Side-chain substitutions in a minibinder against a MarR family regulator

The target is a MarR family transcriptional regulator from Deinococcaceae, possibly a single domain of the full protein. Its site is mostly helical and mixes nonpolar side chains with several arginines.

Target sequence: MAISPPPPHETEETSRFLQAMWQFNRALGQELQPLLQDAHDTDPRSFMLLKTIESGLTYPKVIAQELKLPPTLLSRYLDDLSKRGLLERHIDEQDSRRTRLSLTPAGEALLQATQCTVHTHVARRLARLRPEQLRALNDALHALNSGEEQA

Starting design, a minibinder of 92 residues: GPAARLISSRMSTLTAKRDAIGAKYSGNAAAFPELMKINMDVDSAQSDYEKLKKKIAEEGEEAEEVQKKVADFVEDVDWIEAAIDKLVAEFN

Predicted complex (target, then binder):
Amino acid sequence: MAISPPPPHETEETSRFLQAMWQFNRALGQELQPLLQDAHDTDPRSFMLLKTIESGLTYPKVIAQELKLPPTLLSRYLDDLSKRGLLERHIDEQDSRRTRLSLTPAGEALLQATQCTVHTHVARRLARLRPEQLRALNDALHALNSGEEQA
Amino acid sequence: GPAARLISSRMSTLTAKRDAIGAKYSGNAAAFPELMKINMDVDSAQSDYEKLKKKIAEEGEEAEEVQKKVADFVEDVDWIEAAIDKLVAEFN
Repeated sequence: MAISPPPPHETEETSRFLQAMWQFNRALGQELQPLLQDAHDTDPRSFMLLKTIESGLTYPKVIAQELKLPPTLLSRYLDDLSKRGLLERHIDEQDSRRTRLSLTPAGEALLQATQCTVHTHVARRLARLRPEQLRALNDALHALNSGEEQA
Repeated sequence: GPAARLISSRMSTLTAKRDAIGAKYSGNAAAFPELMKINMDVDSAQSDYEKLKKKIAEEGEEAEEVQKKVADFVEDVDWIEAAIDKLVAEFN
């Protein structure tokens, strides 16, 4: 068992991977922004808010902390979504000083339609890969997500 | 008009700032989570910008709701730029 400094390529390959992930995420966001706007009159932050509420984080203070949004910005987004009939505010049954959020049926439908648009778009991006490349990519991502036990 | 030029200038500057921190810090593991969040915030501001640009064209710059939306947009951009400045200060 030799003690040696980490190989230089480990830091370079890690940086290259992060740069590639940034570039891919940047490209997806740039492509999805007009698609979401045109198809659903929505945006990435609104989509994330609806998803977050659907997941069970239904108190604005908790959402602001989780998504790292200023309360005034979050309030404006929630007002817009509420005016569009996509979510409702309720006085919390456990603490009448708090508001609890829920999606309306229209909000659930918009979330599903938006997820389908995102899925379809990502699928078109993945079609650039050969099937074996896609399998290898998915296998690698699975290994990374399970890495605590395997590393 | 002046509102249309303002929001166009602010959006262009914000995009350039986001691209600059991506170029400089995207390989830095400690900066990466904030970079990804800033990227989402900028894309959402882009959507707000496109809607506001259309609203200005349809209703004119003098409309009260247009003026309110312009102020809201500037506040959002100010906040995102502050997050960018904080990241630069932390990792520069």

One part of the site surrounds target W22 and runs along a helix past R26 and G29 to Q33. Another includes target R45, R76, Y77 and the loop from K68 to P70. All structures and outcomes here are model predictions, not experimental results. Each trial alters the working design, the best so far, and is compared with it.

Trial 1 makes S26T, F32A and Q46R in the starting design. Binder loop residue S26 rests against target Q19 and W22; in helix 2, F32 touches target L18, M21 and W22, and Q46 meets target Q33. In our computational screen, the set is predicted to leave binding unchanged. T26 and R46 keep their partners, while A32 loses its nonpolar contacts. The contacts do not explain why that loss is tolerated.

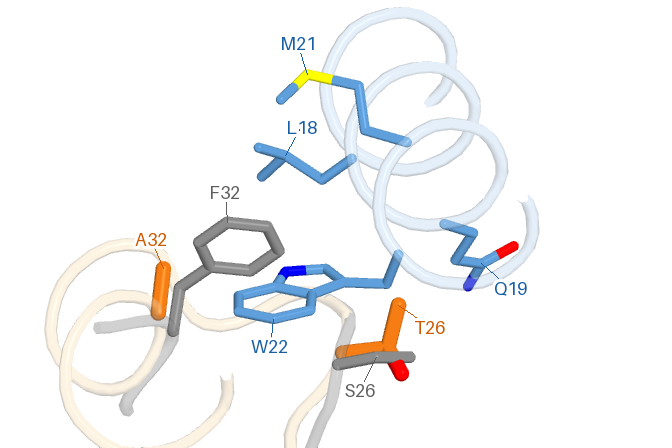
S26T and F32A beside target L18, Q19, M21 and W22, with old side chains gray, new ones orange and target residues blue. Only one of the repeated predictions is pictured each time, with dashes for its possible hydrogen bonds; only those that persist from model to model count as bonds in the text.

Trial 2 tests Q46E, putting an acid where the binder's glutamine meets target Q33. Predicted binding holds steady versus the working design. E46 only grazes Q33, suggesting that this contact contributes little.

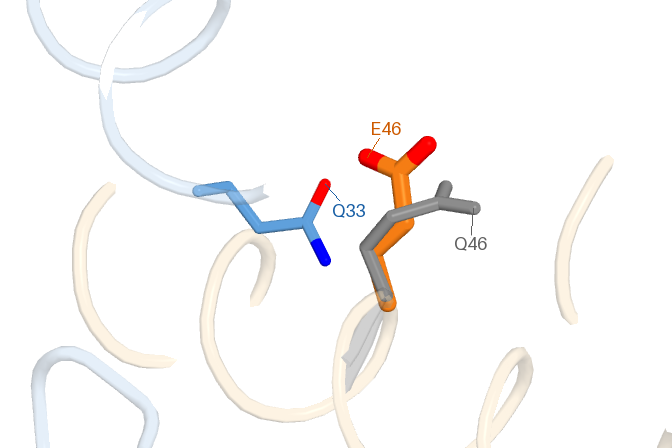
Q46E beside target Q33.

Trial 3 makes D43V in helix 2, where the binder's aspartate lies against target G29. The predicted outcome is a gain of affinity, and D43V is carried forward. Valine touches target G29, Q33 and P44. Glycine leaves the target's helix surface open, and a compact nonpolar group probably covers it without the cost of stripping water from a charge.

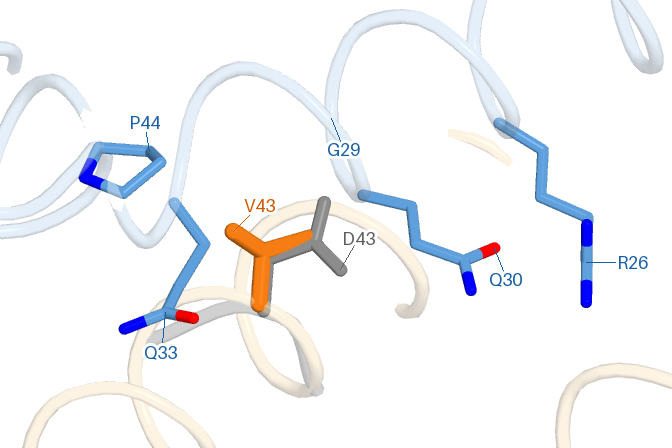
D43V with target G29, Q33 and P44.

Trial 4 combines R18Y, V43L and D76H. Binder R18, in helix 1, touches target W22 near the like charge of R26; V43 covers target G29, Q33 and P44; and D76, in helix 3, pairs with target R45 and touches L73. The screen predicts unchanged binding. Y18 hydrogen-bonds to target W22, L43 meets target G29 and Q30, and H76 loses the salt bridge. Gains and losses may cancel.

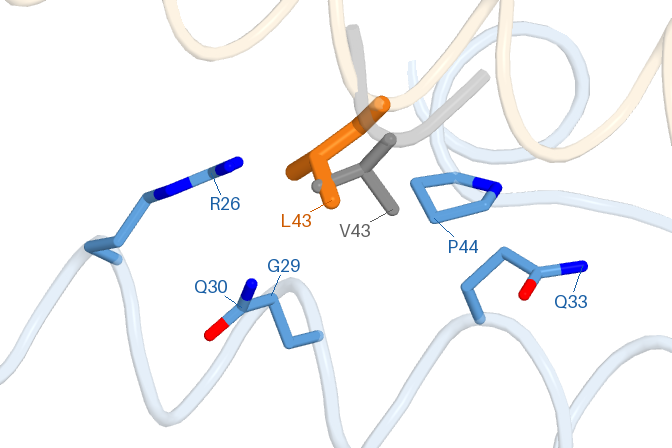
V43L with target G29, Q30, Q33 and P44.

Trial 5 makes Q46V, shortening the side chain opposite target Q33. Modelled binding stays level with the working design. Valine also touches Q33, so the binder's amide appears dispensable.

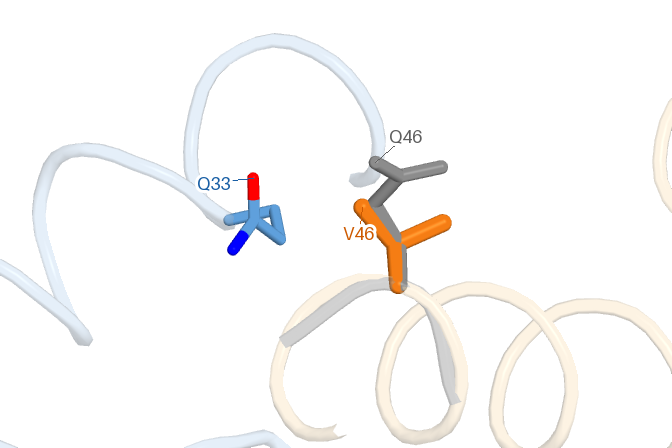
Q46V beside target Q33.

Trial 6 introduces R18K, F32V and K51Y. Binder R18 lies on target W22, F32 spans target L18, M21 and W22, and K51, in helix 2, forms a salt bridge with target D41. The predicted outcome is a large loss of affinity. K18 behaves much like arginine, V32 only brushes target L18, and Y51 has no stable partner. Lost packing and charge pairing may both matter, but F32A is tolerated in trial 1, so the missing ring is not a sufficient explanation.

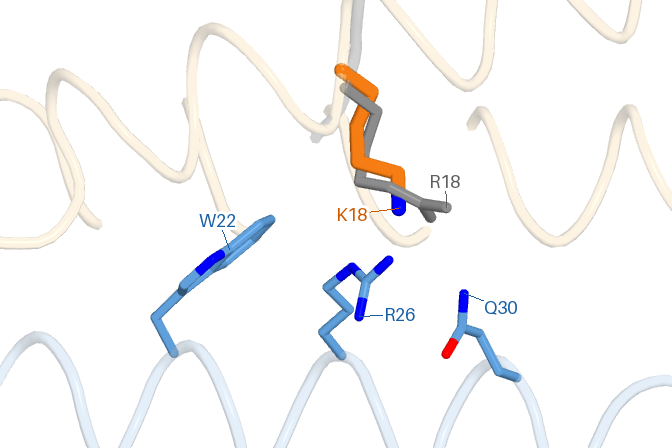
R18K with target W22, R26 and Q30.

Trial 7 makes V43R, E50R and D72E. Binder V43 sits over target G29, Q33 and P44; E50, in helix 2, skims target Q33 and Q37; and D72, in helix 3, pairs with target R76. The screen predicts weaker binding. R43 keeps target G29 and makes a backbone hydrogen bond with Q33 but loses P44, R50 remains peripheral, and E72 loses the salt bridge. Returning a charge to binder position 43 is a plausible cause, though it is not isolated.

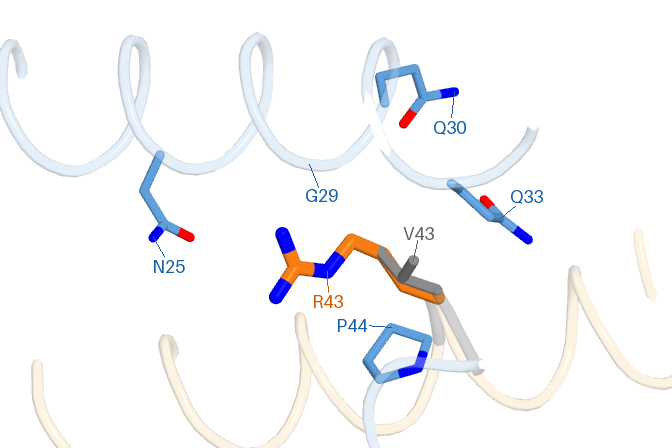
V43R with target G29, Q33 and P44.

Trial 8 tests D72A, removing an acid that forms a salt bridge with target R76. Predicted binding holds steady. Alanine still touches R76, so this bridge seems expendable, as exposed ion pairs often are.

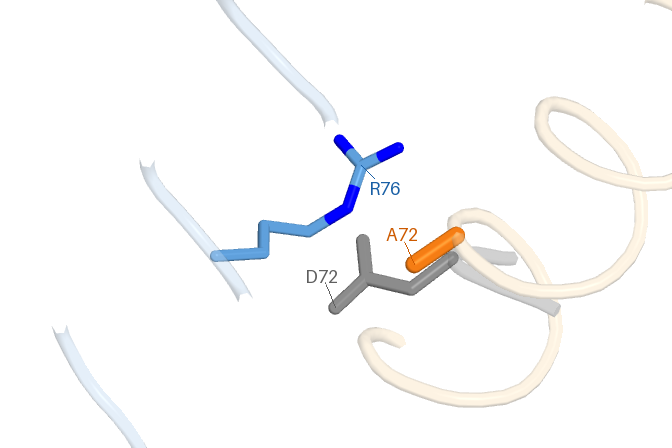
D72A beside target R76.

Trial 9 makes Q46Y, again opposite target Q33. The predicted outcome is no change in affinity. Tyrosine keeps the contact, and the similar results with acidic, branched and aromatic residues suggest a permissive position.

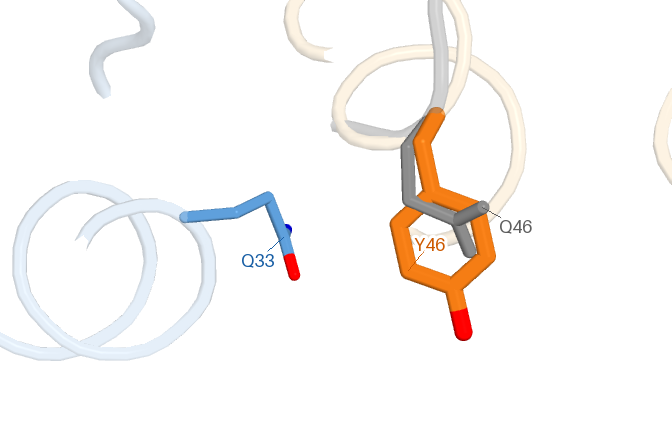
Q46Y beside target Q33.

Trial 10 tests S26I, at the binder loop serine touching target Q19 and W22. In the screen, it is predicted to weaken binding greatly. Isoleucine adds a contact with target L18, while distant contacts shift, including the loss of binder M40 against target P44. Since threonine is tolerated in trial 1, the loop may need a small or hydroxyl-bearing residue, with greater bulk displacing the binder.

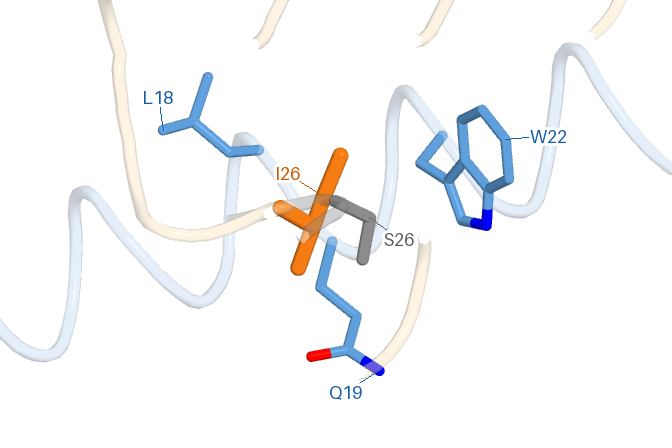
S26I with target L18, Q19 and W22.

Trial 11 combines D19Q, S44I and D76L. Binder D19, in helix 1, pairs with target R26; S44, in helix 2, hydrogen-bonds to target D43 and the R45 backbone; and D76 meets target R45 and L73. Computed binding matches the working design. Those polar bonds disappear, while I44 rests on target R45 and L76 on target L73. New interactions, including a salt bridge from binder E34 to target K68, may compensate.

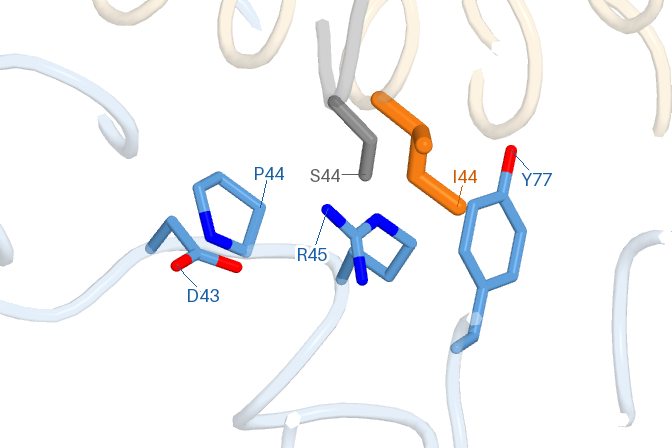
S44I with target D43, P44, R45 and Y77.

Trial 12 makes S8T, M40R and S44G. Binder S8, in helix 1, has no lasting target contact; M40, in helix 2, touches target P44 and M48; and S44 bonds to target D43 and R45. The predicted outcome is a gain of affinity, and all three join D43V in the working design. T8 remains without a partner. R40 keeps target M48 and hydrogen-bonds to the L67 backbone, G44 makes little contact, and binder D48 gains a salt bridge with target R45 and packing against Y77. Arginine's reach and the room left by glycine may both help, but their effects are not separated.

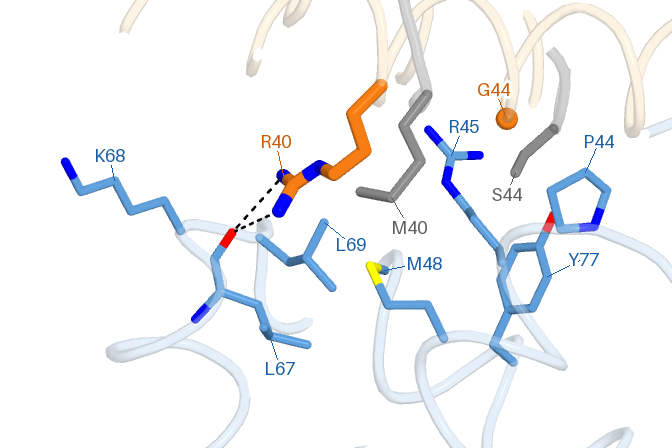
M40R and S44G with target R45, M48, L67 and Y77.

Trial 13 introduces R18D, N39F and R40I. Binder R18 and helix 2 residue N39 both touch target W22 and R26, N39 hydrogen-bonds to target N25, and R40 reaches target M48 and L67. The screen predicts much weaker binding. D18 gains a salt bridge with target R26, but F39 loses the N25 bond and I40 merely grazes target R45. The lost hydrogen bonds and packing may outweigh the improved charge match.

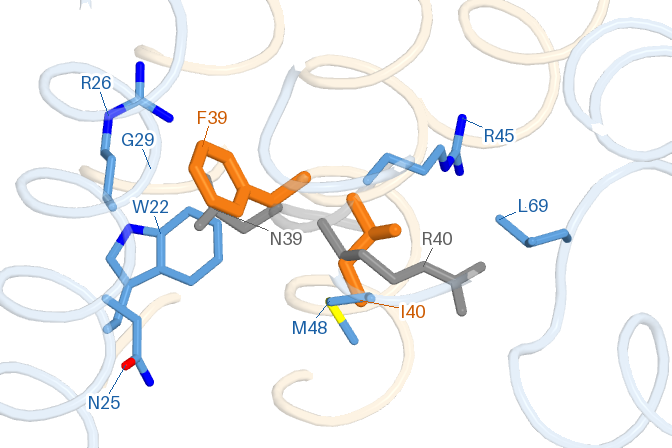
N39F and R40I with target W22, N25, R26, R45 and M48.

Trial 14 tests D76E, lengthening a binder acid now paired with target R76. Predicted binding holds steady. Glutamate pairs with target R45 instead and engages Y77, which binder D48 releases. This looks like an even exchange of partners.

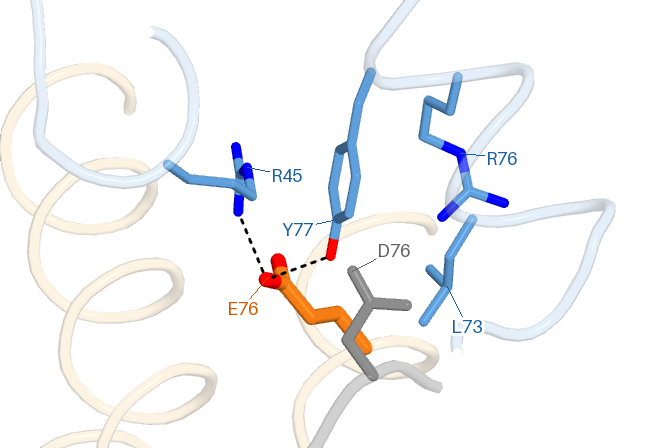
D76E with target R45, R76 and Y77.

Trial 15 makes A29Y, D41M and E75Q. In binder helix 2, A29 skims target L18 and D41 makes a backbone hydrogen bond with target R45; E75, in helix 3, pairs with target R76. The predicted outcome is a large loss of affinity. Y29 rests on target L18, M41 trades its bond for contact with target L69, and Q75 hydrogen-bonds to target R76. Removing two acids near target arginines may be costly, as may the added bulk.

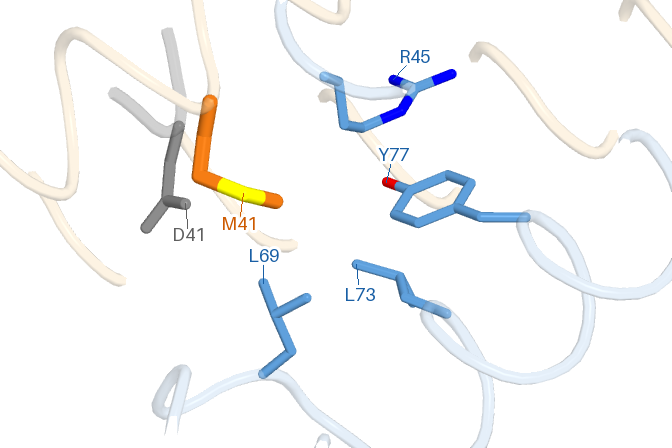
D41M with target R45, L69, L73 and Y77.

Trial 16 combines D19Y, V43Q and S47N. Binder D19 pairs with target R26, V43 covers target G29 and P44, and S47, in helix 2, lightly touches target Q33, D43 and P44. The screen predicts greatly weakened binding. Y19 has no stable contact and Q43 only brushes the target, although N47 settles against target Q33 and D43. Because trial 11 tolerates losing the D19 bridge, suspicion falls on the lost valine packing, without proof.

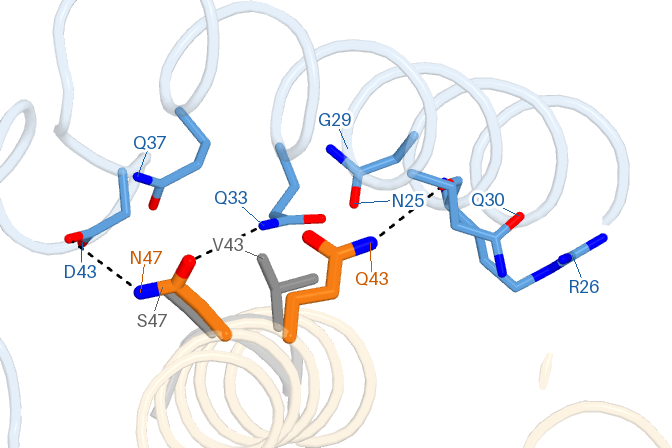
V43Q and S47N with target G29, Q30, Q33 and D43.

Trial 17 makes F32Y, K37N and I80Q. Binder F32 spans target L18, M21 and W22; K37, in helix 2, lies against target K68; and I80, in helix 3, skims target R45. Modelled binding stays level. Y32 retains the ring's contacts, which probably helps explain the result, while N37 and Q80 touch the target only lightly.

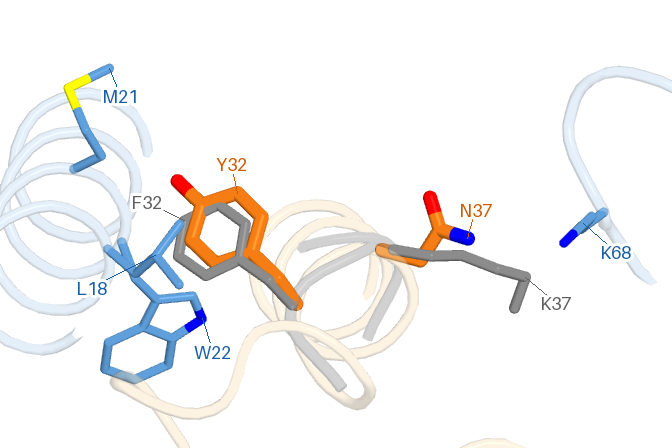
F32Y and K37N with target L18, M21, W22 and K68.

Trial 18 tests K37L, replacing the binder lysine against target K68. The predicted outcome is no change in affinity. Leucine scarcely reaches K68, suggesting, as asparagine does, that this contact matters little.

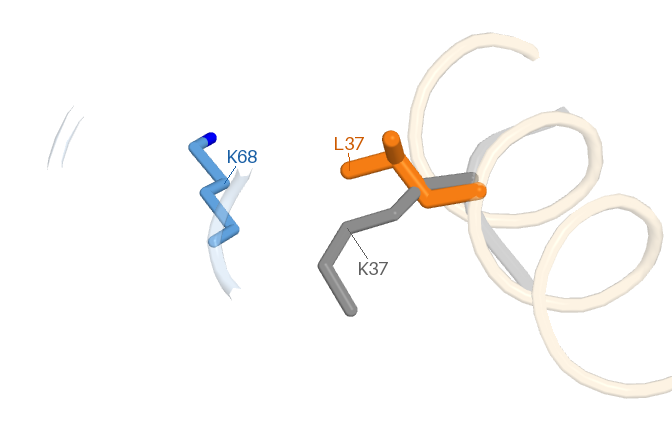
K37L beside target K68.

The best design overall comes from trial 12. It carries S8T, M40R, D43V and S44G, ranks far above the start in predicted binding, and has a confidently modelled interface.

Final sequence: GPAARLITSRMSTLTAKRDAIGAKYSGNAAAFPELMKINRDVVGAQSDYEKLKKKIAEEGEEAEEVQKKVADFVEDVDWIEAAIDKLVAEFN

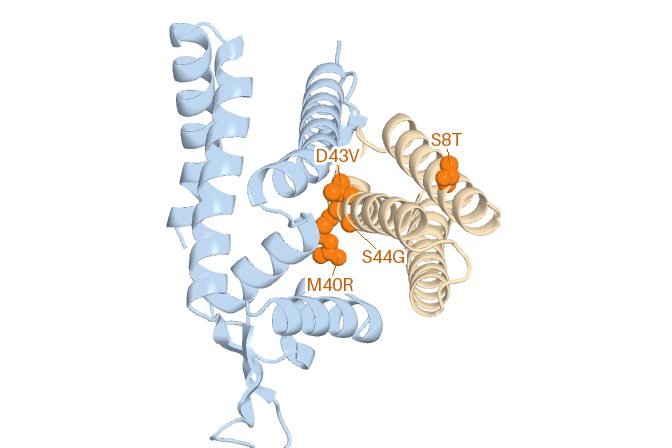
The final complex, with the target pale blue, the binder pale orange and side chains that differ from the start as orange spheres.

The predictions most clearly favor a nonpolar residue at binder position 43, over target G29, and a small polar residue at binder position 26. Valine suits the former, with leucine tolerated in combination, whereas designs with aspartate, arginine or glutamine there fare worse. At 26, they favor serine over isoleucine. They also favor binder R40 and G44 together, with the arginine reaching the target's L67 backbone.

The rest of the modelled interface rests on binder R18, F32, L35 and N39 around target W22, the N39 hydrogen bond to target N25, and acids facing target R26, R45 and R76. Individual acids can be spared, and binder positions 37, 46 and 72 tolerate change. Combined substitutions suggest avoiding nonpolar replacements for the hydrogen-bonding residues at binder positions 39 to 41, though none is tested alone.